The target is a DUF2690 domain-containing protein from Streptomyces.

Target sequence: MKSIRTWTVAAVAVLSLFGSGTVSSEAVTAAGCRGSACDGKNPHTTGCDKGATELRPAIRGEGGPGLHLRVSSRCSAAWVLFDKGDDAWEGWIQIRKGGSYPVHASPSRPAYSLMVGTSHAYRACKKNITDDGRVCGAWH

Starting sequence of the 80-residue minibinder: QDFFSPESRERRREAYARFLRENRAELLRLRRELGDHEFELEVEDRYKEYLRENAPELISEDSTVVIPSIDIDAFLAQAQ

Co-folded model of the target and the binder:
């Protein structure tokens, strides 16, 4: 009897969005990350932006573009999305006990930040670089 | 609303300056106890409460606020 070689089985946890035409939002939760593992990751390449919602009205300033706080329940992650606007407008998603991820508005298209996990206390802020102050929403 | 308008800009700066003056002693104590980031956020939290009580037109119902561009450390040093 020859000895049987042990197969190395790589467990690949592939979360895929490429389902059939009957896919629900739960069936498309093939997220590239969840929670704080999403910190600093791109909401588009991870798939977290699909089915995202907003918890509050966009932050608007004097003539400035709206800044949206986007949330993915599947990824347990949040980021900010700027409406098209003058690139003198800066936005960021901020962690209360941590850093932030910036975005500049773009006149040609909406722009978005990297993510933070929603287990953090987080918020959206914006300012004009010529500034008279920053505008921040509530902590979540 | 009006708290984002150019017309309210001077009012926002005046309210923030008044808050800093009225709370100078406490803020100086907090400055000694907290790191830069924690101090900034603690000042902001106290400023929001101040606005809710003293100038509610300068903060939204959902606590959206403009934080004026004032150098806190320089201001507190000048108001000796």
């Amino acid at each position: 009897m020859k000895s049987i070689r042990t197969w190395t089985v790589a467990a690949v946890a592939v979360l895929s969005l490429f389902g059939s035409g009957t896919v629900s939002s739960e069936a498309v939760t093939a997220a590239g990350c969840r929670g704080s593992a999403c910190d600093g990751k791109n909401p588009h390449t991870t798939g977290c932006d699909k089915g995202a919602t907003e918890l509050r009205p966009a932050i608007r300033g004097e003539g400035g573009p709206g800044l949206h706080l986007r949330v993915s329940s599947r990824c347990s992650a949040a980021w900010v999305l700027f409406d098209k606007g003058d690139d003198a407008w800066e936005g960021w998603i901020q962690i209360r006990k941590g850093g932030s991820y910036p975005v500049h508005a773009s006149p040609s298209r909406p722009a978005y930040s990297l993510m933070v996990g929603t287990s953090h206390a987080y918020r959206a802020c914006k300012k004009n670089i010529t500034d008279d102050g920053r505008v921040c929403g509530a902590w979540h | 609303q009006d708290f984002f308008s150019p017309e309210s800009r001077e009012r926002r700066r005046e309210a923030y300056a008044r808050f800093l003056r009225e709370n100078r002693a406490e803020l100086l104590r907090l400055r000694r106890e907290l790191g830069d980031h924690e101090f900034e956020l603690e000042v902001e939290d106290r400023y929001k409460e101040y606005l809710r009580e003293n100038a509610p037109e300068l903060i939204s119902e959902d606590s959206t606020v403009v934080i004026p561009s004032i150098d806190i450390d320089a201001f507190l040093a000048q108001a000796q």

Structures and outcomes here are computed rather than measured, so every statement about binding is a prediction from a modeled interface.

## Step 1: F4M, R12L and E44T

Three binder residues change together. Phe4, in a loop, rests against the target's Gly61 and Val135; Arg12, in the first helix, has no steady partner; and Glu44, in the second helix, forms salt bridges with the target's Arg123 and Arg134.

The combination is predicted to be strongly deleterious, and the starting design remains the incumbent, the best so far. The variant cannot be placed on the target with confidence. Losing the negative charge beside two arginines is a plausible cause, although this step cannot separate the mutations.

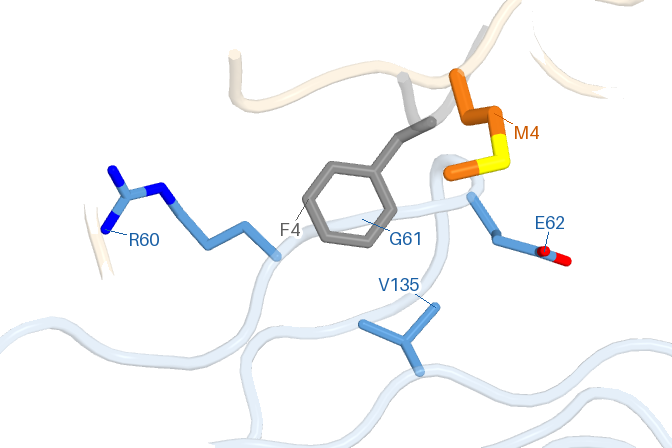
F4M beside the target's Arg60, Gly61, Glu62 and Val135, with the old side chain in gray, the new one in orange and target residues in blue. In every panel, a dashed line is a polar contact in that particular model; the discussion ignores those that don't recur across predictions.

## Step 2: L41N

Leu41, in the binder's second helix, lies against the target's Arg96 and Trp139. With asparagine there, the design scores far below the incumbent and is dropped. No reliable bound arrangement emerges. Leucine offers a nonpolar surface to the tryptophan ring and the hydrocarbon stem of the arginine, and a polar amide probably cannot replace it.

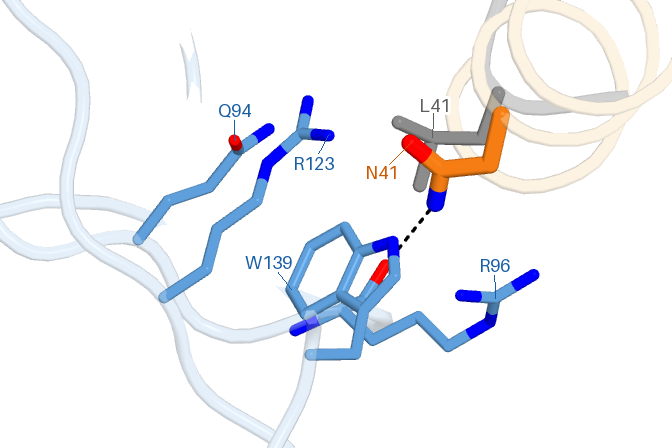
L41N with the target's Gln94, Arg96, Arg123 and Trp139.

## Step 3: S5N

The binder's loop residue Ser5 hydrogen-bonds through its backbone to the target's Glu62. The mutation to asparagine is predicted to be neutral and is not kept. Asn5 has no steady contact. Elsewhere, binder His37 gains a contact with target Gly98, while binder Asp62 loses its salt bridge to target Arg56 and binder Val65 its backbone hydrogen bond to target Cys136. These shifts do not explain the level outcome.

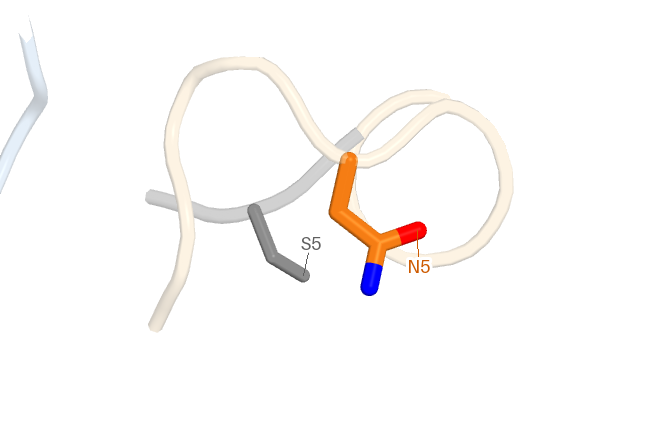
S5N, with the old binder laid onto the new pose and no target residue near enough to draw.

## Step 4: T64V, I67R and P68Q

These mutations fall in and beside the binder's strand. Ile67 pairs backbone to backbone with the target's Arg134 and also leans on that residue. Thr64 only grazes the target's Val135 to Gly137, and Pro68 its Asp132 and Gly133.

The variant comes out behind in the prediction and is set aside. Arg67 preserves the pairing and packing but brings a positive charge close to the target's Arg134, while Val64 stays peripheral and Gln68 finds no steady partner. Repulsion may contribute, though its share is not isolated.

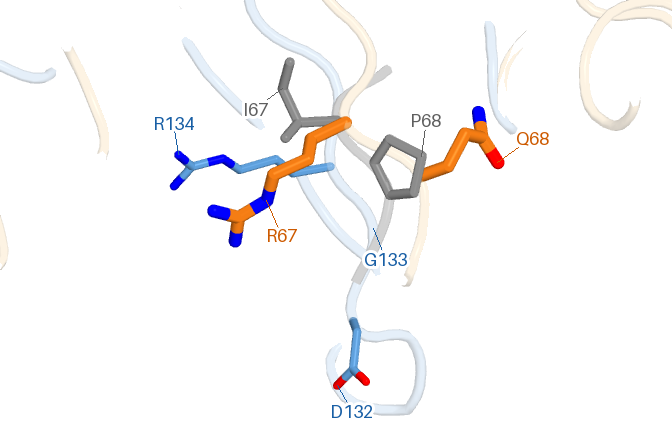
I67R and P68Q alongside the target's Asp132, Gly133 and Arg134.

## Step 5: V66F

Val66, in the binder's strand, sits against the target's Val135. Phenylalanine here is computed to be favorable, and the variant becomes the incumbent. Phe66 packs against the target's Gly133 instead. Glycine leaves its backbone uncovered, and a flat ring may suit that surface. Binder Ser69 also gains a hydrogen bond to the backbone of target Asp132, although the binder's Arg9 and Asp62 lose their salt bridges.

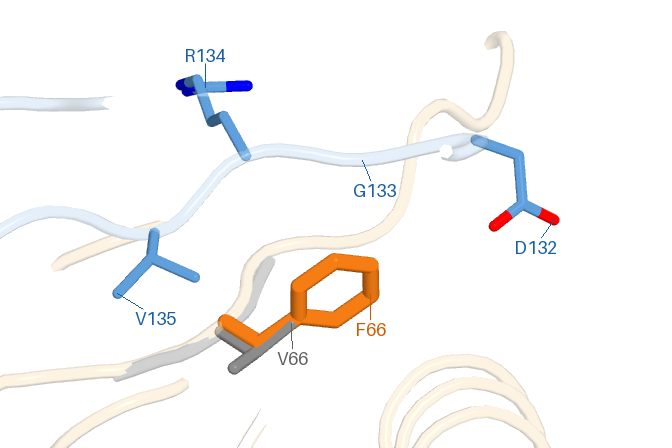
V66F and the target segment from Asp132 to Val135.

## Step 6: T64R, I67F and P68I

Binder Ile67 still pairs with and rests on the target's Arg134, while Thr64 and Pro68 make only glancing contact. Replacing all three is predicted to be highly unfavorable, so the incumbent stands. The model gives no trustworthy placement. Bulkier side chains might disturb the strand pairing, and removing proline frees the backbone, but no single mutation can be blamed.

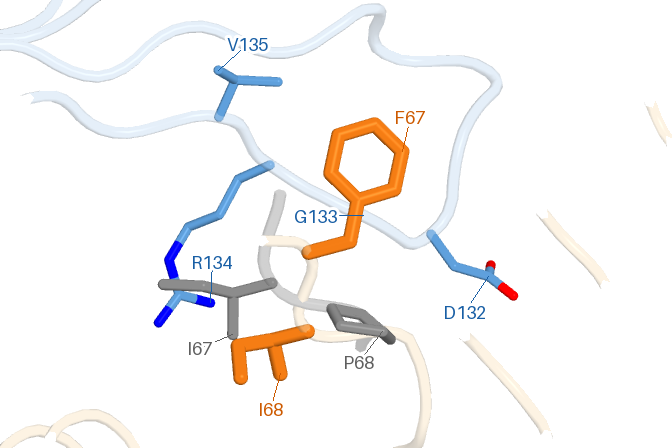
I67F and P68I near the target's Asp132, Gly133, Arg134 and Val135.

## Step 7: D45R

Asp45, in the binder's second helix, forms a salt bridge with the target's Arg96. Reversing its charge puts the design far behind in the prediction, and aspartate stays. Arg45 makes no lasting contact, and the backbone bond between binder Val65 and target Cys136 also disappears. The likely reason is that a positive side chain both forfeits the attraction to Arg96 and is repelled by it.

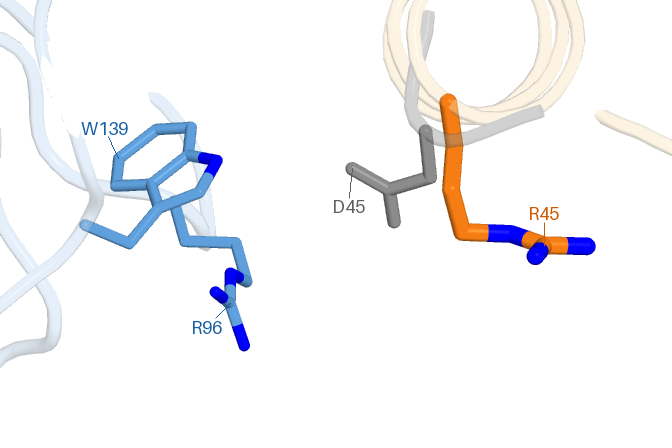
D45R with the target's Arg96 and Trp139.

## Step 8: L41F

Binder Leu41, against the target's Arg96 and Trp139, now becomes phenylalanine. The result scores far below the incumbent and is discarded. The ring retains both partners and reaches the target's Gln94, but binder His37 loses its hydrogen bond to the Arg96 backbone. The extra bulk may displace the helix. Together with L41N, this suggests a site sensitive to shape as well as polarity.

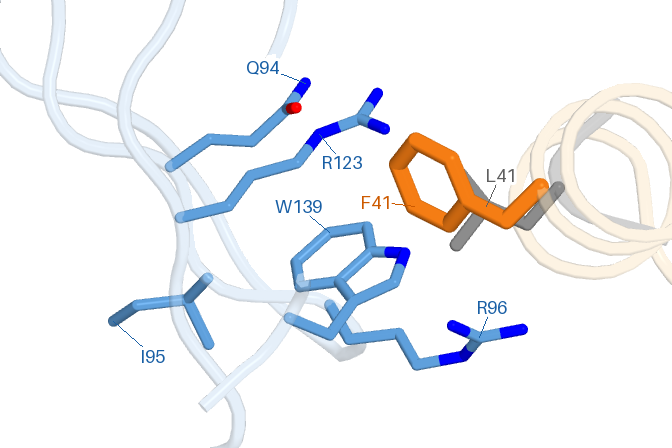
L41F among the target's Gln94, Ile95, Arg96, Arg123 and Trp139.

## Step 9: S5E

In the current incumbent, the binder's Ser5 has no steady contact with the target. Glutamate leaves the prediction essentially unchanged and is not adopted. Glu5 finds no partner either, and the loss of contacts from binder Phe4 and Ser69 carries no evident cost. As with S5N, this side chain seems to matter little.

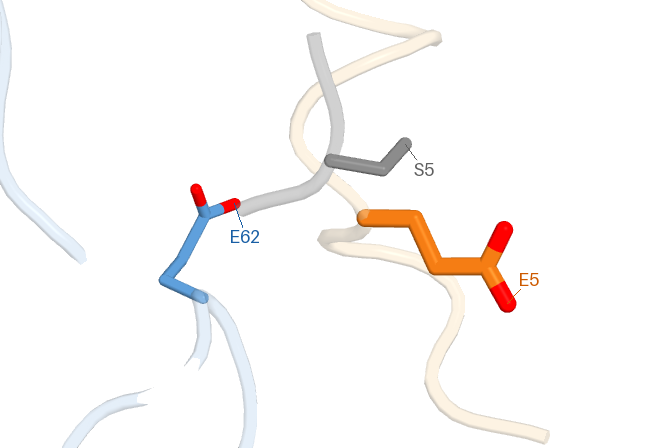
S5E near the target's Glu62.

## Step 10: E44A

Binder Glu44, here salt-bridged to the target's Arg123, is cut back to alanine. The mutation is computed to be strongly deleterious and is rejected. The binder no longer has a dependable position on the target. Since alanine suits a helix well, the missing carboxylate is the probable cause, which also makes E44T a stronger suspect in step 1.

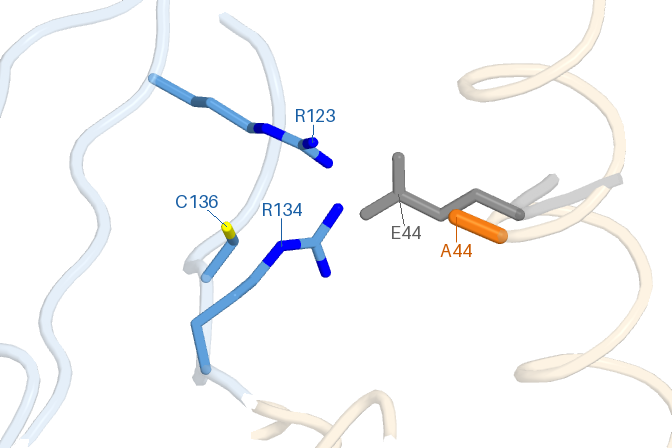
E44A with the target's Arg123, Arg134 and Cys136.

## Step 11: T64S

Thr64, in the loop before the binder's strand, brushes the target's Ile59 and Val135 to Gly137. Serine comes out ahead in the prediction and joins V66F in the incumbent. Ser64 settles against the target's Ile59, binder Asp62 meets target Pro57 and Ile59, and binder Ser60 hydrogen-bonds to target Glu62. Removing threonine's methyl group may let the whole loop lie closer to the target.

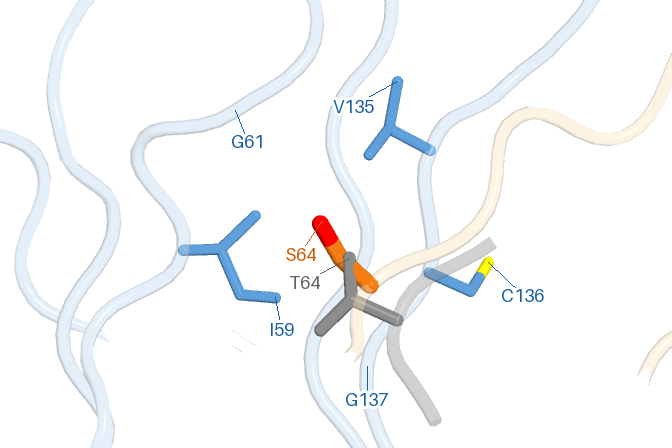
T64S with the target's Ile59, Gly61 and Val135 to Gly137.

## Step 12: H37R

His37, in the binder's second helix, hydrogen-bonds to the backbone of the target's Arg96. Arginine scores about level with the incumbent, which is retained. Arg37 bonds to the target backbone at Ile95, Arg96 and Gly98. The added bonds may merely repay the cost of immobilizing a long side chain and drawing its charge out of water.

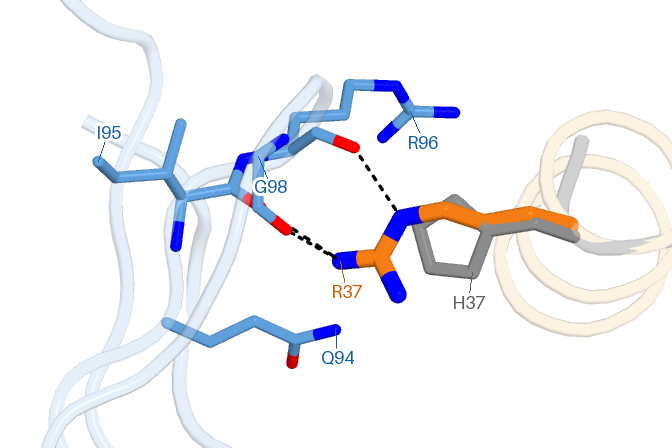
H37R beside the target's Gln94, Ile95, Arg96 and Gly98.

## Step 13: R9Y, E44D and D45N

Arg9, in the binder's first helix, now forms salt bridges with the target's Glu62 and Asp131. Binder Glu44 pairs with target Arg123 and Arg134, and binder Asp45 with target Arg96.

Together, the mutations are predicted to be very unfavorable, and none is kept. Tyr9 contacts the target's Asp132, Asp44 preserves both salt bridges, and Asn45 only skims target Trp139. Losing the bridge to Arg96 is a reasonable explanation given step 7, but the other two mutations may share the cost.

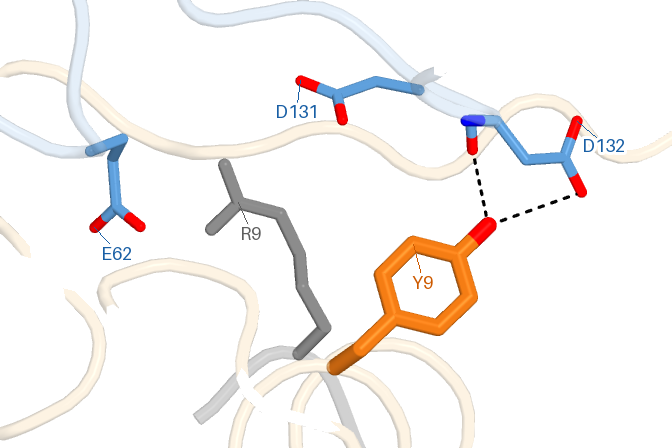
R9Y with the target's Glu62, Asp131 and Asp132.

## Step 14: S69D

Ser69, just past the binder's strand, touches the target's Asp132 and shares a backbone hydrogen bond with it. Aspartate is computed to be neutral, so serine remains. Asp69 keeps those contacts, adding a salt bridge to the target's Lys127 and a hydrogen bond to its Gly133 backbone. Placing a carboxylate near the acidic Asp132 may offset these gains.

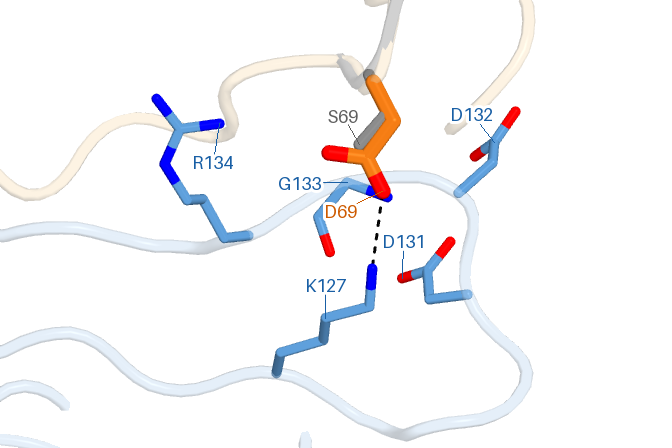
S69D with the target's Lys127 and Asp131 to Arg134.

## Step 15: E10A

Glu10, in the binder's first helix, has no regular partner on the target. Alanine makes no appreciable difference to the prediction and is not carried forward. Ala10 is equally unengaged, and binder Phe4 loses a contact with target Asp131. The outcome fits a position outside the interface.

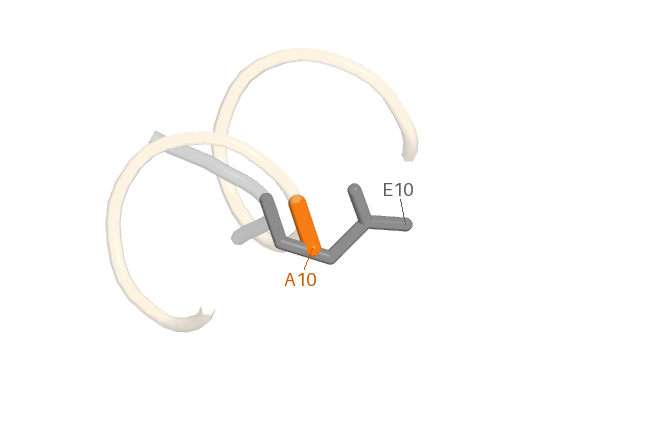
E10A, with no target residue close enough to be drawn.

## Step 16: R9N, H37R and V65I

Binder Arg9 bridges to the target's Glu62 and Asp131, and binder His37 bonds to the backbone of target Arg96. Val65, in the binder's strand, pairs backbone to backbone with target Cys136.

This combination is predicted to be beneficial, and all three mutations enter the incumbent. Asn9 has no steady contact, Arg37 bonds to the target's Gly98 backbone, and Ile65 maintains the strand pairing. The binder's Phe4, Asp62 and Ile67 gain packing against the target's Val135, Ala58 and Cys136, respectively, which may reflect a closer overall fit. Because H37R alone is neutral, the gain probably needs at least one of the other mutations.

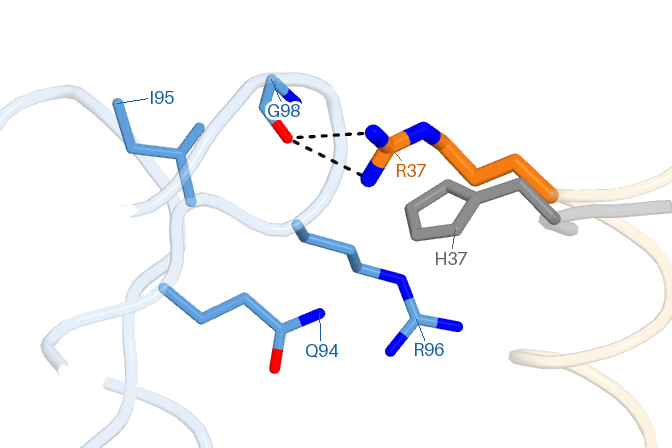
H37R and the target's Gln94, Ile95, Arg96 and Gly98.

## Step 17: F66L

The binder's Phe66 lies over the target's Gly133. Leucine scores below the incumbent, and phenylalanine is retained. Leu66 touches the target's Glu62 and Val135 instead, and binder Asp62 loses contact with target Ala58. Like the original valine, a branched side chain seems a poorer match than a ring for the surface at the glycine.

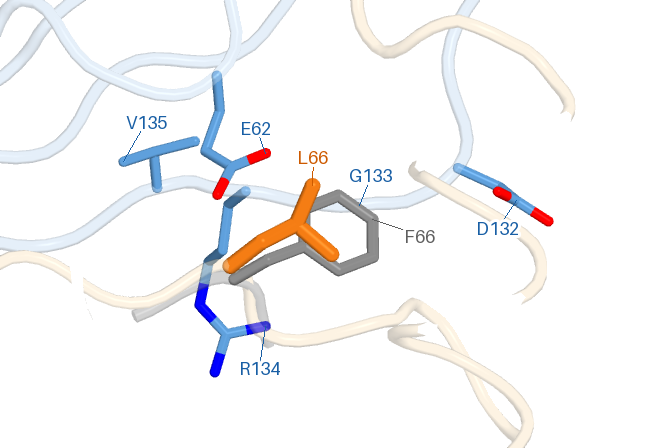
F66L with the target's Glu62 and Asp132 to Val135.

## Step 18: F66M

The same binder ring over the target's Gly133 is exchanged for methionine. The variant falls far behind in the prediction and is not kept. Met66 reaches both Gly133 and Val135 of the target, while binder Asp62 again parts from target Ala58. A flexible chain may be a poor substitute for a rigid, flat face, though the contacts do not explain the size of the loss.

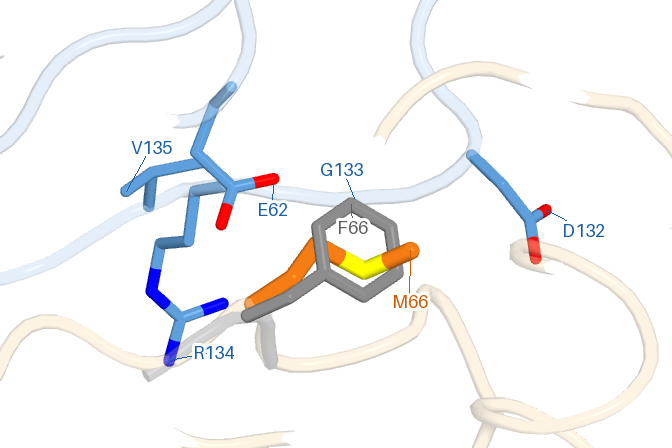
F66M near the target's Glu62, Gly133 and Val135.

## The final design

The best design is the incumbent from step 16, which carries R9N, H37R, T64S, V65I and V66F. It scores far above the starting design, and its interface is predicted with confidence.

Final sequence: QDFFSPESNERRREAYARFLRENRAELLRLRRELGDREFELEVEDRYKEYLRENAPELISEDSSIFIPSIDIDAFLAQAQ

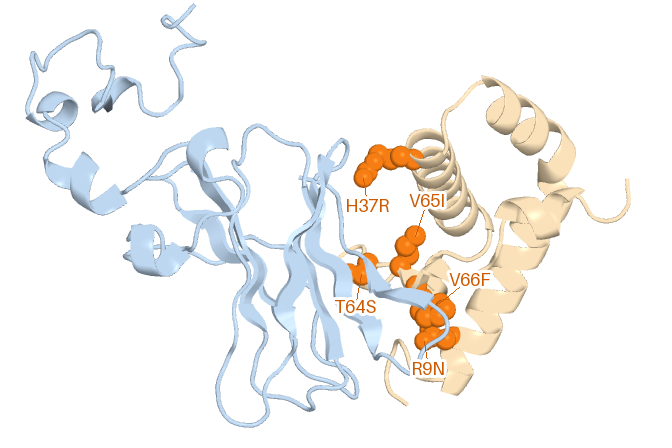
The whole final complex, with the target in pale blue, the binder in pale orange and the side chains that differ from the start as orange spheres.

## What the target wants

The predictions favor a binder helix that meets the target's arginines with acidic side chains: Glu44 for Arg123 and Arg134, and Asp45 for Arg96. Binder position 41, against target Arg96 and Trp139, is best served by leucine among the residues tried. Removing the charge at 44, reversing it at 45, or putting asparagine or phenylalanine at 41 each brings a large predicted loss.

They also favor a binder strand whose Ile65 and Ile67 pair with the backbone of the target's Cys136 and Arg134. At binder position 66, phenylalanine over target Gly133 is preferred to valine, leucine or methionine, and at 64 serine is preferred to threonine beside target Ile59. Arginine and phenylalanine at 67 warrant caution, although each is tested only alongside other mutations.

Binder positions 5, 10, 37 and 69 tolerate the single mutations tried, and the salt bridges of Arg9 appear dispensable. Extra polar contacts at 37 or 69 bring no predicted gain on their own. The predictions instead favor preserving the acidic helix and its leucine while refining the fit along the strand and the loop before it.